# Side-chain swaps in a minibinder against a Bacillales general stress protein

The surface this binder covers, on a general stress protein from Bacillales, combines a hydrophobic patch of strand and helix with neighboring loops and several positively charged side chains. The binder has 78 residues, forming three helices and a short tail. All structures and binding outcomes here are computed, not measured.

Target sequence: MQRIKTGEEWGKIVKQSKDQPILLLKFSMTCISSISALNEFKALNTNLLKYLVIVQMERDVSNSIEKELGVKHESPQFLILLNGKGIWQATHYKIKRTLLAEAIHAYVN

Starting binder: SRAEAQALAVRLLIAFIRWFLAGQRARLEAQGASPAEIAARLQEALTQGHYDGWTPEEYRRFRRLLPVLERLGFFEDN

Predicted structure:
């Protein structure tokens, strides 16, 4: 799992999403449910690349995700990114490793 | 150990969040906000990801906490 700290890094990840699905978590340091979501995200058993955005620190990246993927900003928010599009999401209490694994299986086989 | 460091990081962040919520609530109460208004405003503030409405102390504690969490491995896979 790697943090996204810059718009340049975000642009590279969007390009990488053309080759495989990419997993993204938007995390808030002022939200206890973000701690639970991060624990579920860490425990997710997958070979896909996992990225994290701290919404208070990486505001430009968080804004780009909302604008470019056409998704409403939430935190915590889990996204599956494929071909530069947010093809699936879960927010708040729905970020559970079993639900996330089921969604990944639907898109990765 | 790595597990102990990550558990400490979780405790530190929870302590910050509880302190942050108490401060935000106290200021809204002092402004005469209703319980429903306070609940809505706290939920919104928690999800925004902006420093709007934060005190200088809240901002300072947040900025000091983040490198500590990173050093403790909070953002690393298990």
């Amino acid at each position: 799992m790697q943090r996204i700290k810059t718009g340049e890094e975000w642009g590279k990840i969007v390009k990488q999403s053309k080759d495989q699905p990419i997993l993204l978590l938007k995390f808030s340091m002022t939200c206890i449910s973000s701690i639970s979501a991060l624990n579920e995200f860490k425990a997710l058993n997958t070979n896909l690349l996992k990225y994290l955005v701290i919404v208070q620190m990486e505001r430009d990246v968080s804004n780009s995700i909302e604008k470019e993927l056409g998704v409403k900003h939430e935190s915590p928010q889990f996204l599956i990114l494929l071909n530069g599009k947010g093809i699936w999401q879960a927010t708040h209490y729905k970020i559970k490793r079993t639900l996330l694994a089921e969604a990944i299986h639907a898109y990765v086989n | 150990s790595r597990a102990e460091a990550q558990a400490l990081a979780v405790r530190l962040l929870i302590a910050f969040i509880r302190w942050f919520l108490a401060g935000q609530r106290a200021r809204l109460e002092a402004q005469g906000a209703s319980p429903a208004e306070i609940a809505a405003r706290l939920q919104e503030a928690l999800t925004q990801g902006h420093y709007d409405g934060w005190t200088p102390e809240e901002y300072r504690r947040f900025r000091r906490l983040l490198p500590v969490l990173e050093r403790l491995g909070f953002f690393e896979d298990n």

Each trial makes one or two swaps in the baseline, the best binder so far.

## Trial 1: Tyrosine in place of Phe20, arginine in place of Phe74

The binder's Phe20 rests on target Thr30. Its Phe74, in the tail, lies against target Phe27 and Leu38 and makes a backbone hydrogen bond to Lys42. Benchmarked against the baseline, the variant ranks far lower for predicted binding.

No reliable bound arrangement emerges. Putting a charge on a hydrophobic patch is a plausible cause, though this trial cannot separate the swaps.

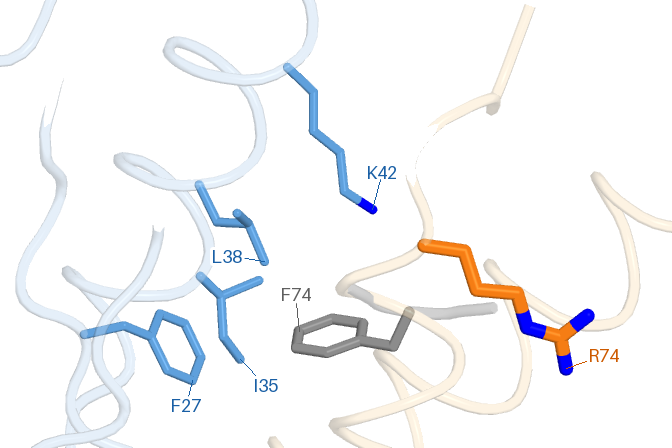
Arginine in place of Phe74, overlaid on the baseline pose, with the old side chain gray, the new one orange, and target Phe27, Ile35, Leu38 and Lys42 blue. In every panel, a dashed line is a polar contact in that particular model; the text counts only contacts that most of the models share.

## Trial 2: Aspartate in place of His50, tyrosine in place of Glu70

His50, in a binder loop, touches target Arg59, while Glu70 in helix 3 forms a salt bridge with target Arg3. Set against the baseline, this variant is predicted to be an equivalent binder.

Asp50 gains a salt bridge to Arg59, and Tyr70 leans on Arg3 and hydrogen-bonds to it. Gaining one charge pair may offset losing the other. Neither swap is kept.

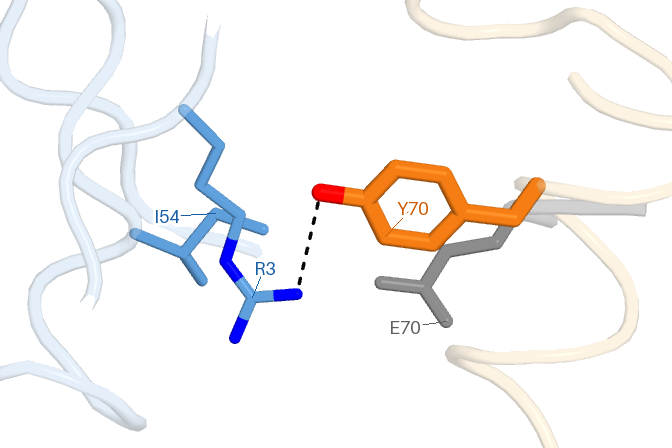
Tyrosine in place of Glu70, with target Arg3 and Ile54.

## Trial 3: Histidine in place of Asn78

Asn78 ends the binder's tail, against target Lys42. Honestly, the modelled mutant looks like a wash.

His78 touches target Lys42 and Ala43 and hydrogen-bonds to Asn39, but binder Glu76 loses its backbone bond to Lys42, perhaps an even trade.

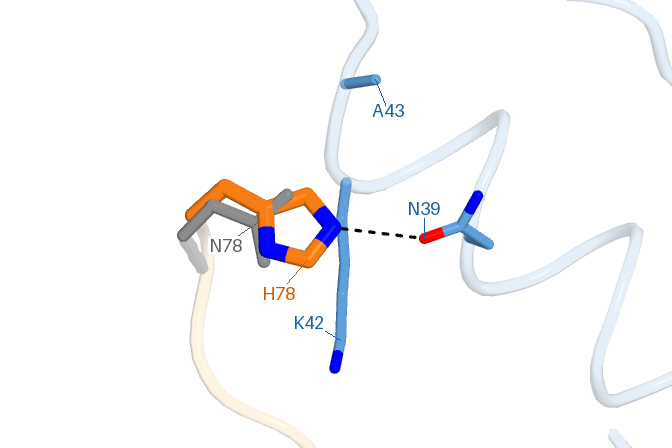
Histidine in place of Asn78, with target Asn39, Lys42 and Ala43.

## Trial 4: Tyrosine in place of Phe75

The tail's Phe75 sits against the target's strand residues Phe27, Leu52 and Ile54. For this swap, the predicted binding verdict is strongly unfavorable.

Tyr75 keeps Leu52 and Ile54 but loses Phe27. Contacts also shift elsewhere, with binder Leu65 leaving target Met29. The added hydroxyl probably fits poorly among hydrophobic side chains that offer it no hydrogen bond.

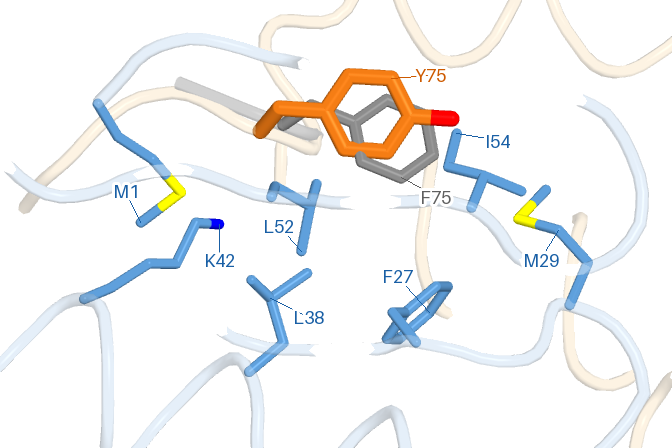
Tyrosine in place of Phe75, with target residues including Phe27, Leu52 and Ile54.

## Trial 5: Asparagine in place of Gln6

Gln6, in the binder's first helix, only grazes target Lys42. Computed for this swap: tighter binding to the target.

Asn6 hydrogen-bonds to Lys42, while binder Glu76 loses its backbone bond to that lysine. The shorter side chain seems to position its amide better. Asn6 joins the baseline.

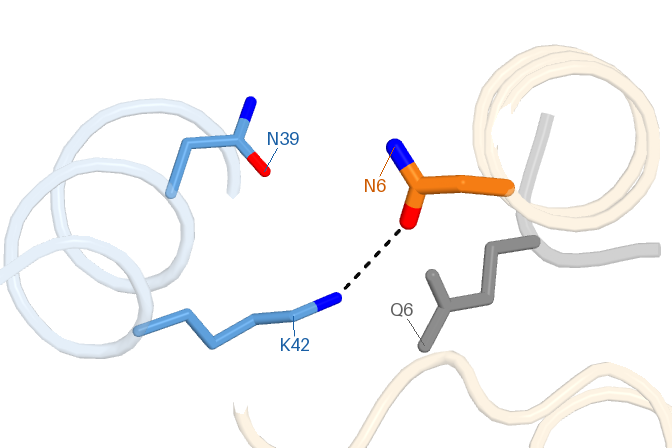
Asparagine in place of Gln6, with target Asn39 and Lys42.

## Trial 6: Glutamate in place of Leu13

Leu13 in helix 1 contacts target Met29 and Ile35. Benchmarked against the baseline, the variant ranks about equally for predicted binding.

Glu13 keeps both contacts while neighboring packing rearranges. Its methylene groups may stand in for leucine, but the swap is not kept.

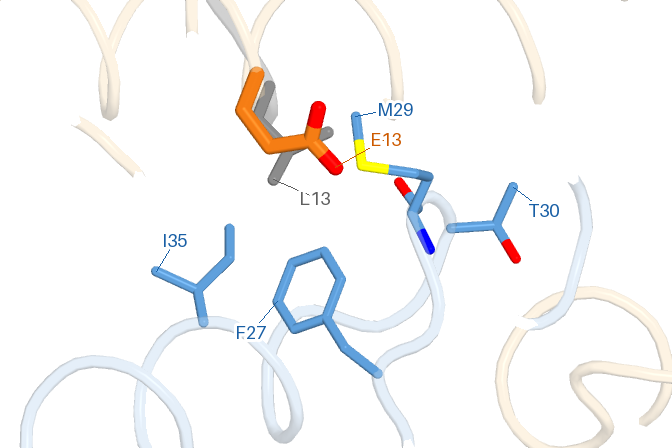
Glutamate in place of Leu13, with target Phe27, Met29, Thr30 and Ile35.

## Trial 7: Tyrosine in place of Ile17, serine in place of Thr47

Ile17 in helix 1 covers the target from Met29 through Ile32. Thr47 in helix 2 bonds backbone to backbone with target Ser75 and touches His92. Set against the baseline, the variant is predicted to be a much weaker binder.

Tyr17 retains only Thr30 and Ile32, and Ser47 scarcely reaches Ser75. The ring may be too bulky to follow this stretch of the target, though either swap could be responsible.

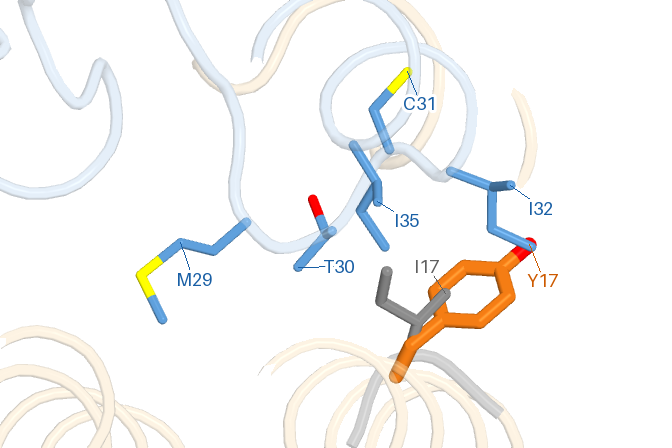
Tyrosine in place of Ile17, with target Met29, Thr30, Cys31, Ile32 and Ile35.

## Trial 8: Methionine in place of Glu76

The tail's Glu76 merely brushes target Met1 and Lys42. In the prediction, this mutant looks like a wash.

Met76 is just as peripheral, which probably explains why losing the charge matters so little.

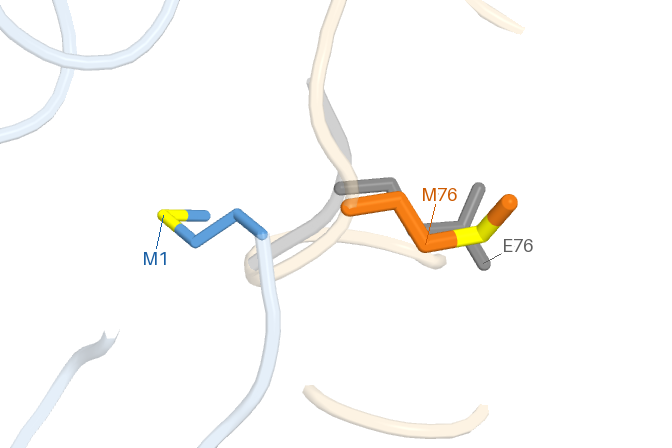
Methionine in place of Glu76, with target Met1.

## Trial 9: Serine in place of Gly49, tryptophan in place of Tyr51

In the loop after helix 2, the Gly49 backbone hydrogen-bonds to target Gln56 and Ser75, and Tyr51 lies against target Gln56 and Arg59. Looking at this pair, the computed verdict is neutral.

Ser49 now touches target Val55, and Trp51 meets target Gln56 and Met57. Binder Thr47 loses its hold, while Ala45 gains a backbone bond to target Thr30. The loop apparently settles differently without profit.

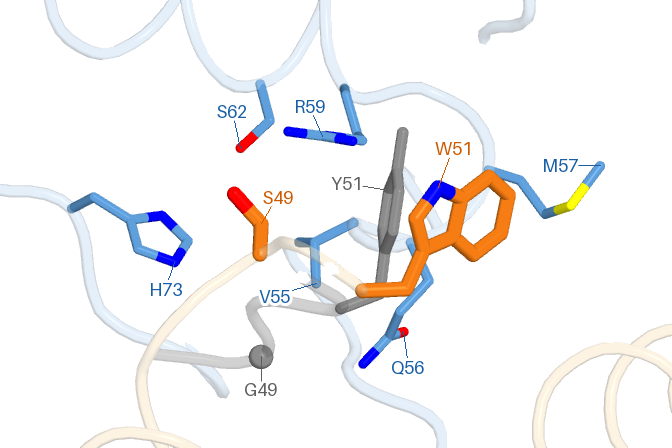
Serine in place of Gly49 and tryptophan in place of Tyr51, with the old binder overlaid on the new pose near target Val55, Gln56, Met57 and Arg59.

## Trial 10: Glutamate in place of Asp77

The tail's Asp77 hydrogen-bonds to the backbone of target Met1 and forms a salt bridge with Lys50. Computed for this swap: essentially unaltered binding.

Glu77 preserves both interactions, suggesting that either acid will serve. It also leans on Lys50, while binder Asn6 loses its bond to target Lys42.

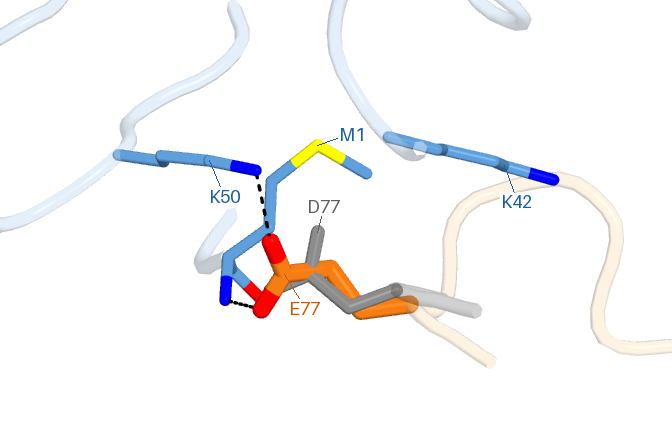
Glutamate in place of Asp77, with target Met1, Lys42 and Lys50.

## Trial 11: Tyrosine in place of Phe20, serine in place of Thr47

Binder Phe20 touches target Thr30, and Thr47 engages target Ser75 and His92. Benchmarked against the baseline, the variant ranks about level for predicted binding.

Tyr20 stays on Thr30, and Ser47 keeps the backbone bond to Ser75 but leaves His92. Their tolerance here suggests that Arg74 drove the loss in trial 1, and Tyr17 the loss in trial 7.

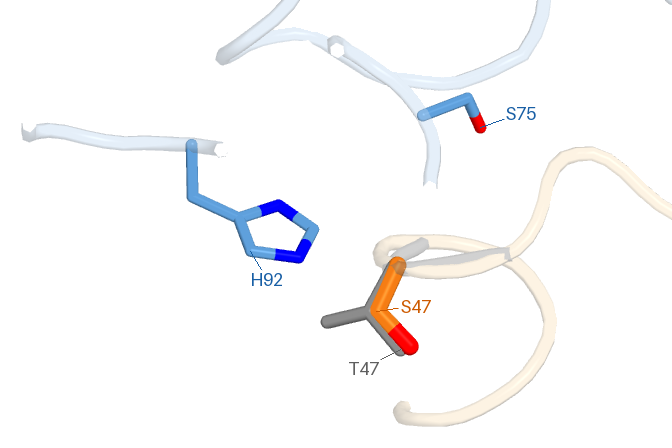
Serine in place of Thr47, with target Ser75 and His92.

## Trial 12: Threonine in place of both Ile14 and Tyr51

Ile14 in helix 1 hardly reaches target Ile35, while the loop's Tyr51 rests on target Gln56 and Arg59. Set against the baseline, this variant is a stronger predicted binder.

Thr14 meets target Ile32, Thr51 keeps only Gln56, and binder Asn6 gains a hydrogen bond to target Asn39. Smaller side chains may let the binder seat better, though neither swap can be credited alone. Both carry forward.

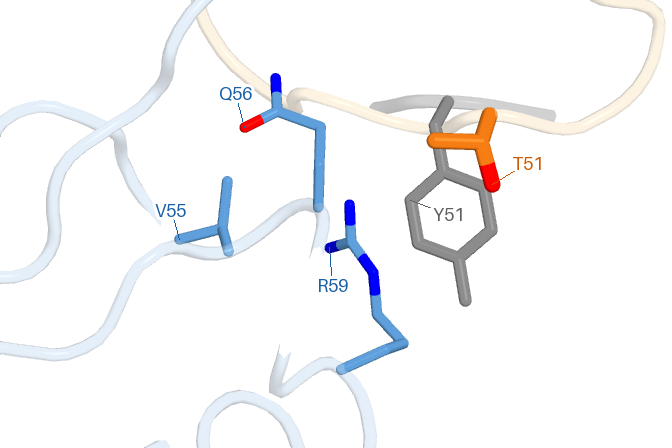
Threonine in place of Tyr51, with target Val55, Gln56 and Arg59.

## Trial 13: Phenylalanine in place of Leu66

Leu66 in helix 3 contacts target Met29 and Met57. Honestly, the modelled mutant looks no better or worse.

Phe66 keeps both methionines and also reaches target Arg3 and Ile54. The contacts do not explain why that brings no gain.

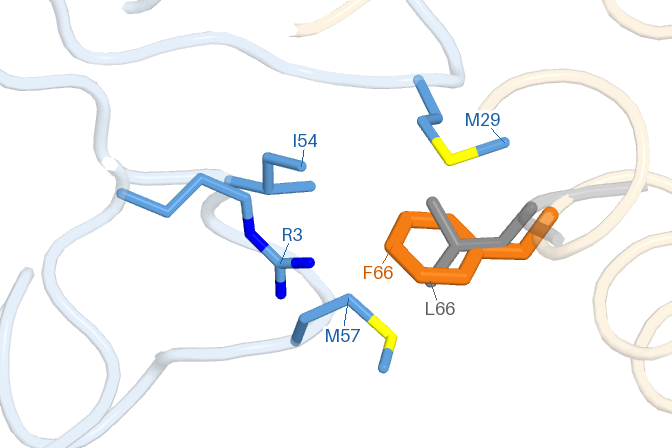
Phenylalanine in place of Leu66, with target Arg3, Met29, Ile54 and Met57.

## Trial 14: Glutamine in place of Leu46, isoleucine in place of Phe62

In the baseline, Leu46 of helix 2 touches target Cys31, and Phe62 of helix 3 covers target Met29, Gln56 and Met57. For this pair, the predicted verdict is favorable.

Gln46 lies along target Thr30 and Cys31, bonding through its backbone to Ser28 and through its side chain to the Ile32 backbone. Ile62 keeps Met29 and Gln56. Satisfying the target's polar groups plausibly helps, but the swaps are not tested separately. Both enter the baseline.

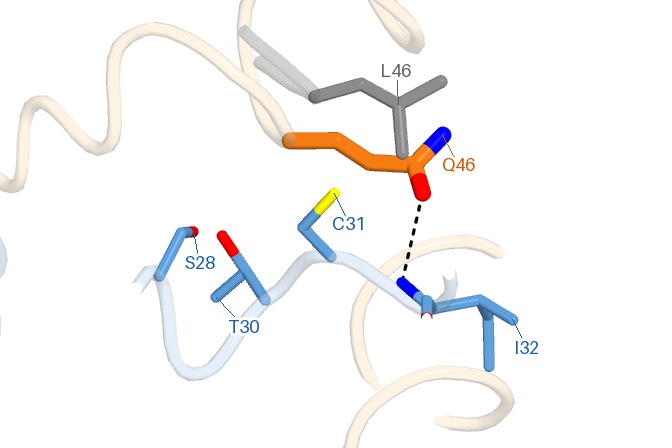
Glutamine in place of Leu46, with target Ser28, Thr30, Cys31 and Ile32.

## Trial 15: Asparagine in place of Gln46, tryptophan in place of Phe74

Binder Gln46 holds those hydrogen bonds, and Phe74 sits on target Phe27 and Leu38. Computed for this pair: weaker binding.

Asn46 retains only the Cys31 contact, and its binder neighbors Ala45 and Thr47 lose backbone bonds. Trp74 keeps the old contacts and adds target Ile35 and Asn39. The shorter amide probably falls short of its partner, although the larger ring could also carry a cost.

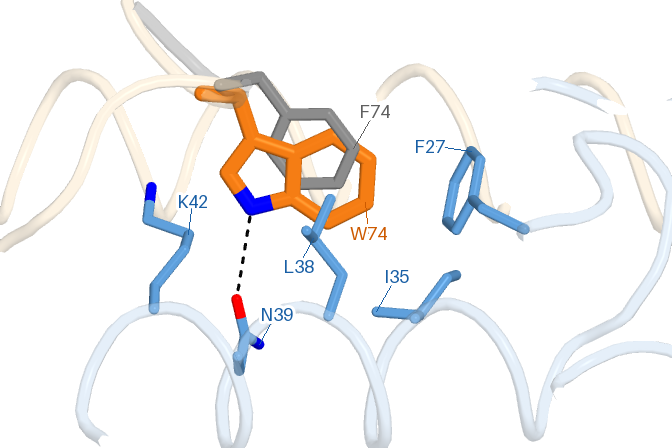
Tryptophan in place of Phe74, with target Phe27, Ile35, Leu38, Asn39 and Lys42.

## Trial 16: Tyrosine in place of Leu66, arginine in place of Glu76

Binder Leu66 rests on target Met29 and Met57, while Glu76 skims target Met1 and Lys42. Benchmarked against the baseline, the variant ranks about equally for predicted binding.

Tyr66 adds target Ile54 and a hydrogen bond to Arg3, and the Arg76 backbone bonds to Lys42. Packing lost elsewhere, including binder Phe75 against target Leu38, may cancel these gains.

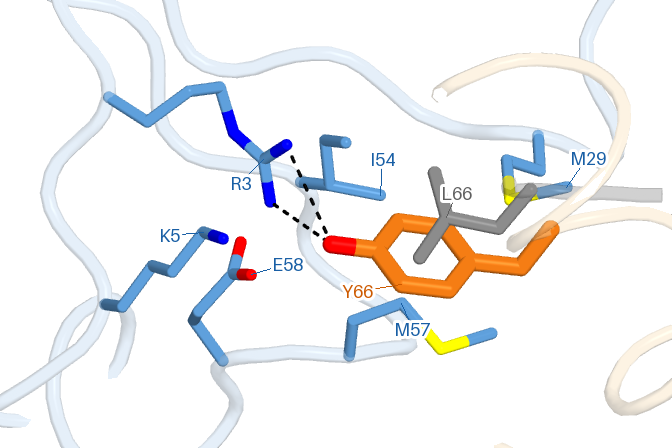
Tyrosine in place of Leu66, with target residues including Arg3, Met29, Ile54 and Met57.

## Trial 17: Arginine in place of Thr47, lysine in place of Phe74

Binder Thr47 makes backbone bonds to target His73 and Ser75 and touches His92. Phe74 covers target Phe27 and Leu38. Set against the baseline, this variant is expected to be a far weaker binder.

Arg47 keeps most of its contacts, but Lys74 leaves the hydrophobic patch and only grazes target Met1. As in trial 1, trading this ring for a charge is the likelier cause.

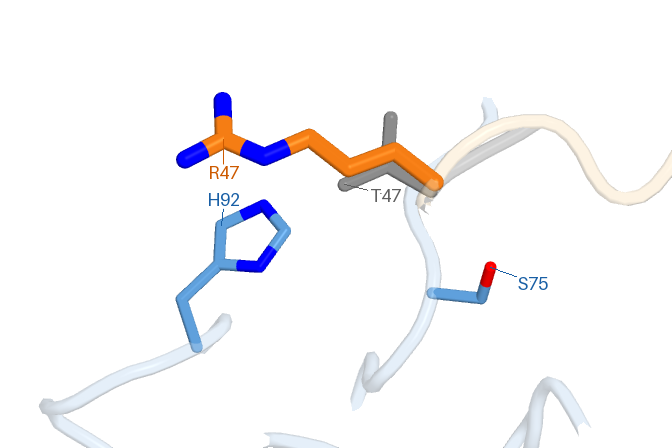
Arginine in place of Thr47, with target Ser75 and His92.

## Trial 18: Tyrosine in place of Phe74, leucine in place of Glu76

In the tail, Phe74 contacts target Phe27, Leu38 and Lys42, while Glu76 sits at the fringe near target Met1 and Lys42. As modelled, the mutant looks like a wash.

Tyr74 reproduces the phenylalanine's contacts, and Leu76 remains peripheral. Position 74 apparently has room for a hydroxyl that position 75 lacks. The baseline stands.

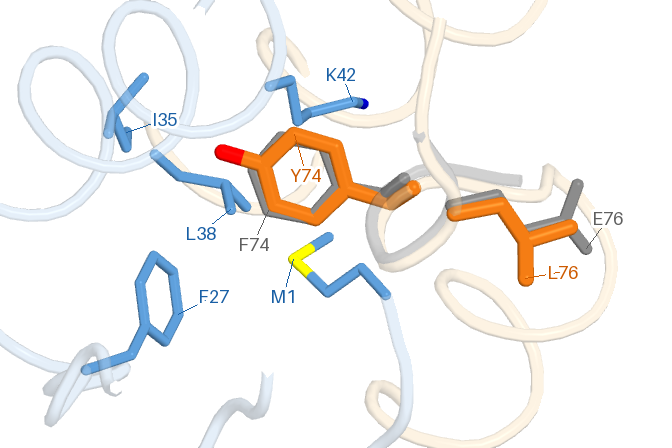
Tyrosine in place of Phe74 and leucine in place of Glu76, with target Met1, Phe27, Ile35, Leu38 and Lys42.

## The best design

The design from trial 14 ranks highest, far above the start for predicted binding, and its interface is modelled with confidence. It carries Asn6, Thr14, Gln46, Thr51 and Ile62.

Final binder: SRAEANALAVRLLTAFIRWFLAGQRARLEAQGASPAEIAARLQEAQTQGHTDGWTPEEYRRIRRLLPVLERLGFFEDN

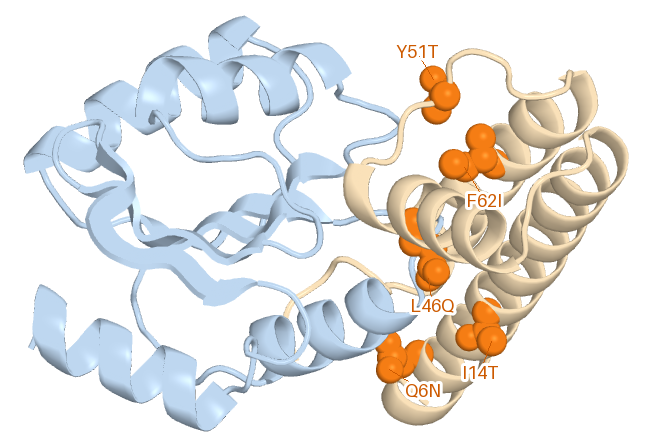
The final complex, with the target pale blue, the binder pale orange, and side chains that differ from the start as orange spheres.

## What this target wants

The predictions favor aromatic rings at binder positions 74 and 75, covering target Phe27, Leu38, Leu52 and Ile54. Position 74 accepts phenylalanine or tyrosine, while 75 strongly prefers phenylalanine to tyrosine. Along the target's stretch from Ser28 to Ile32, they favor a branched hydrophobic residue at binder position 17 and a glutamine at 46, long enough to reach the backbone.

Asparagine at binder position 6, facing target Lys42, is the only predicted gain isolated to one swap. Gln46 is favored together with Ile62, and Thr14 together with Thr51. Binder position 47 works largely through its backbone, 77 takes either acid, 76 is permissive, and larger rings at 66 add no evident benefit.

The predictions argue against a hydroxyl on the ring at 75 and, from paired swaps, against a positive charge at 74, a bulky ring at 17 and possibly a shorter amide at 46.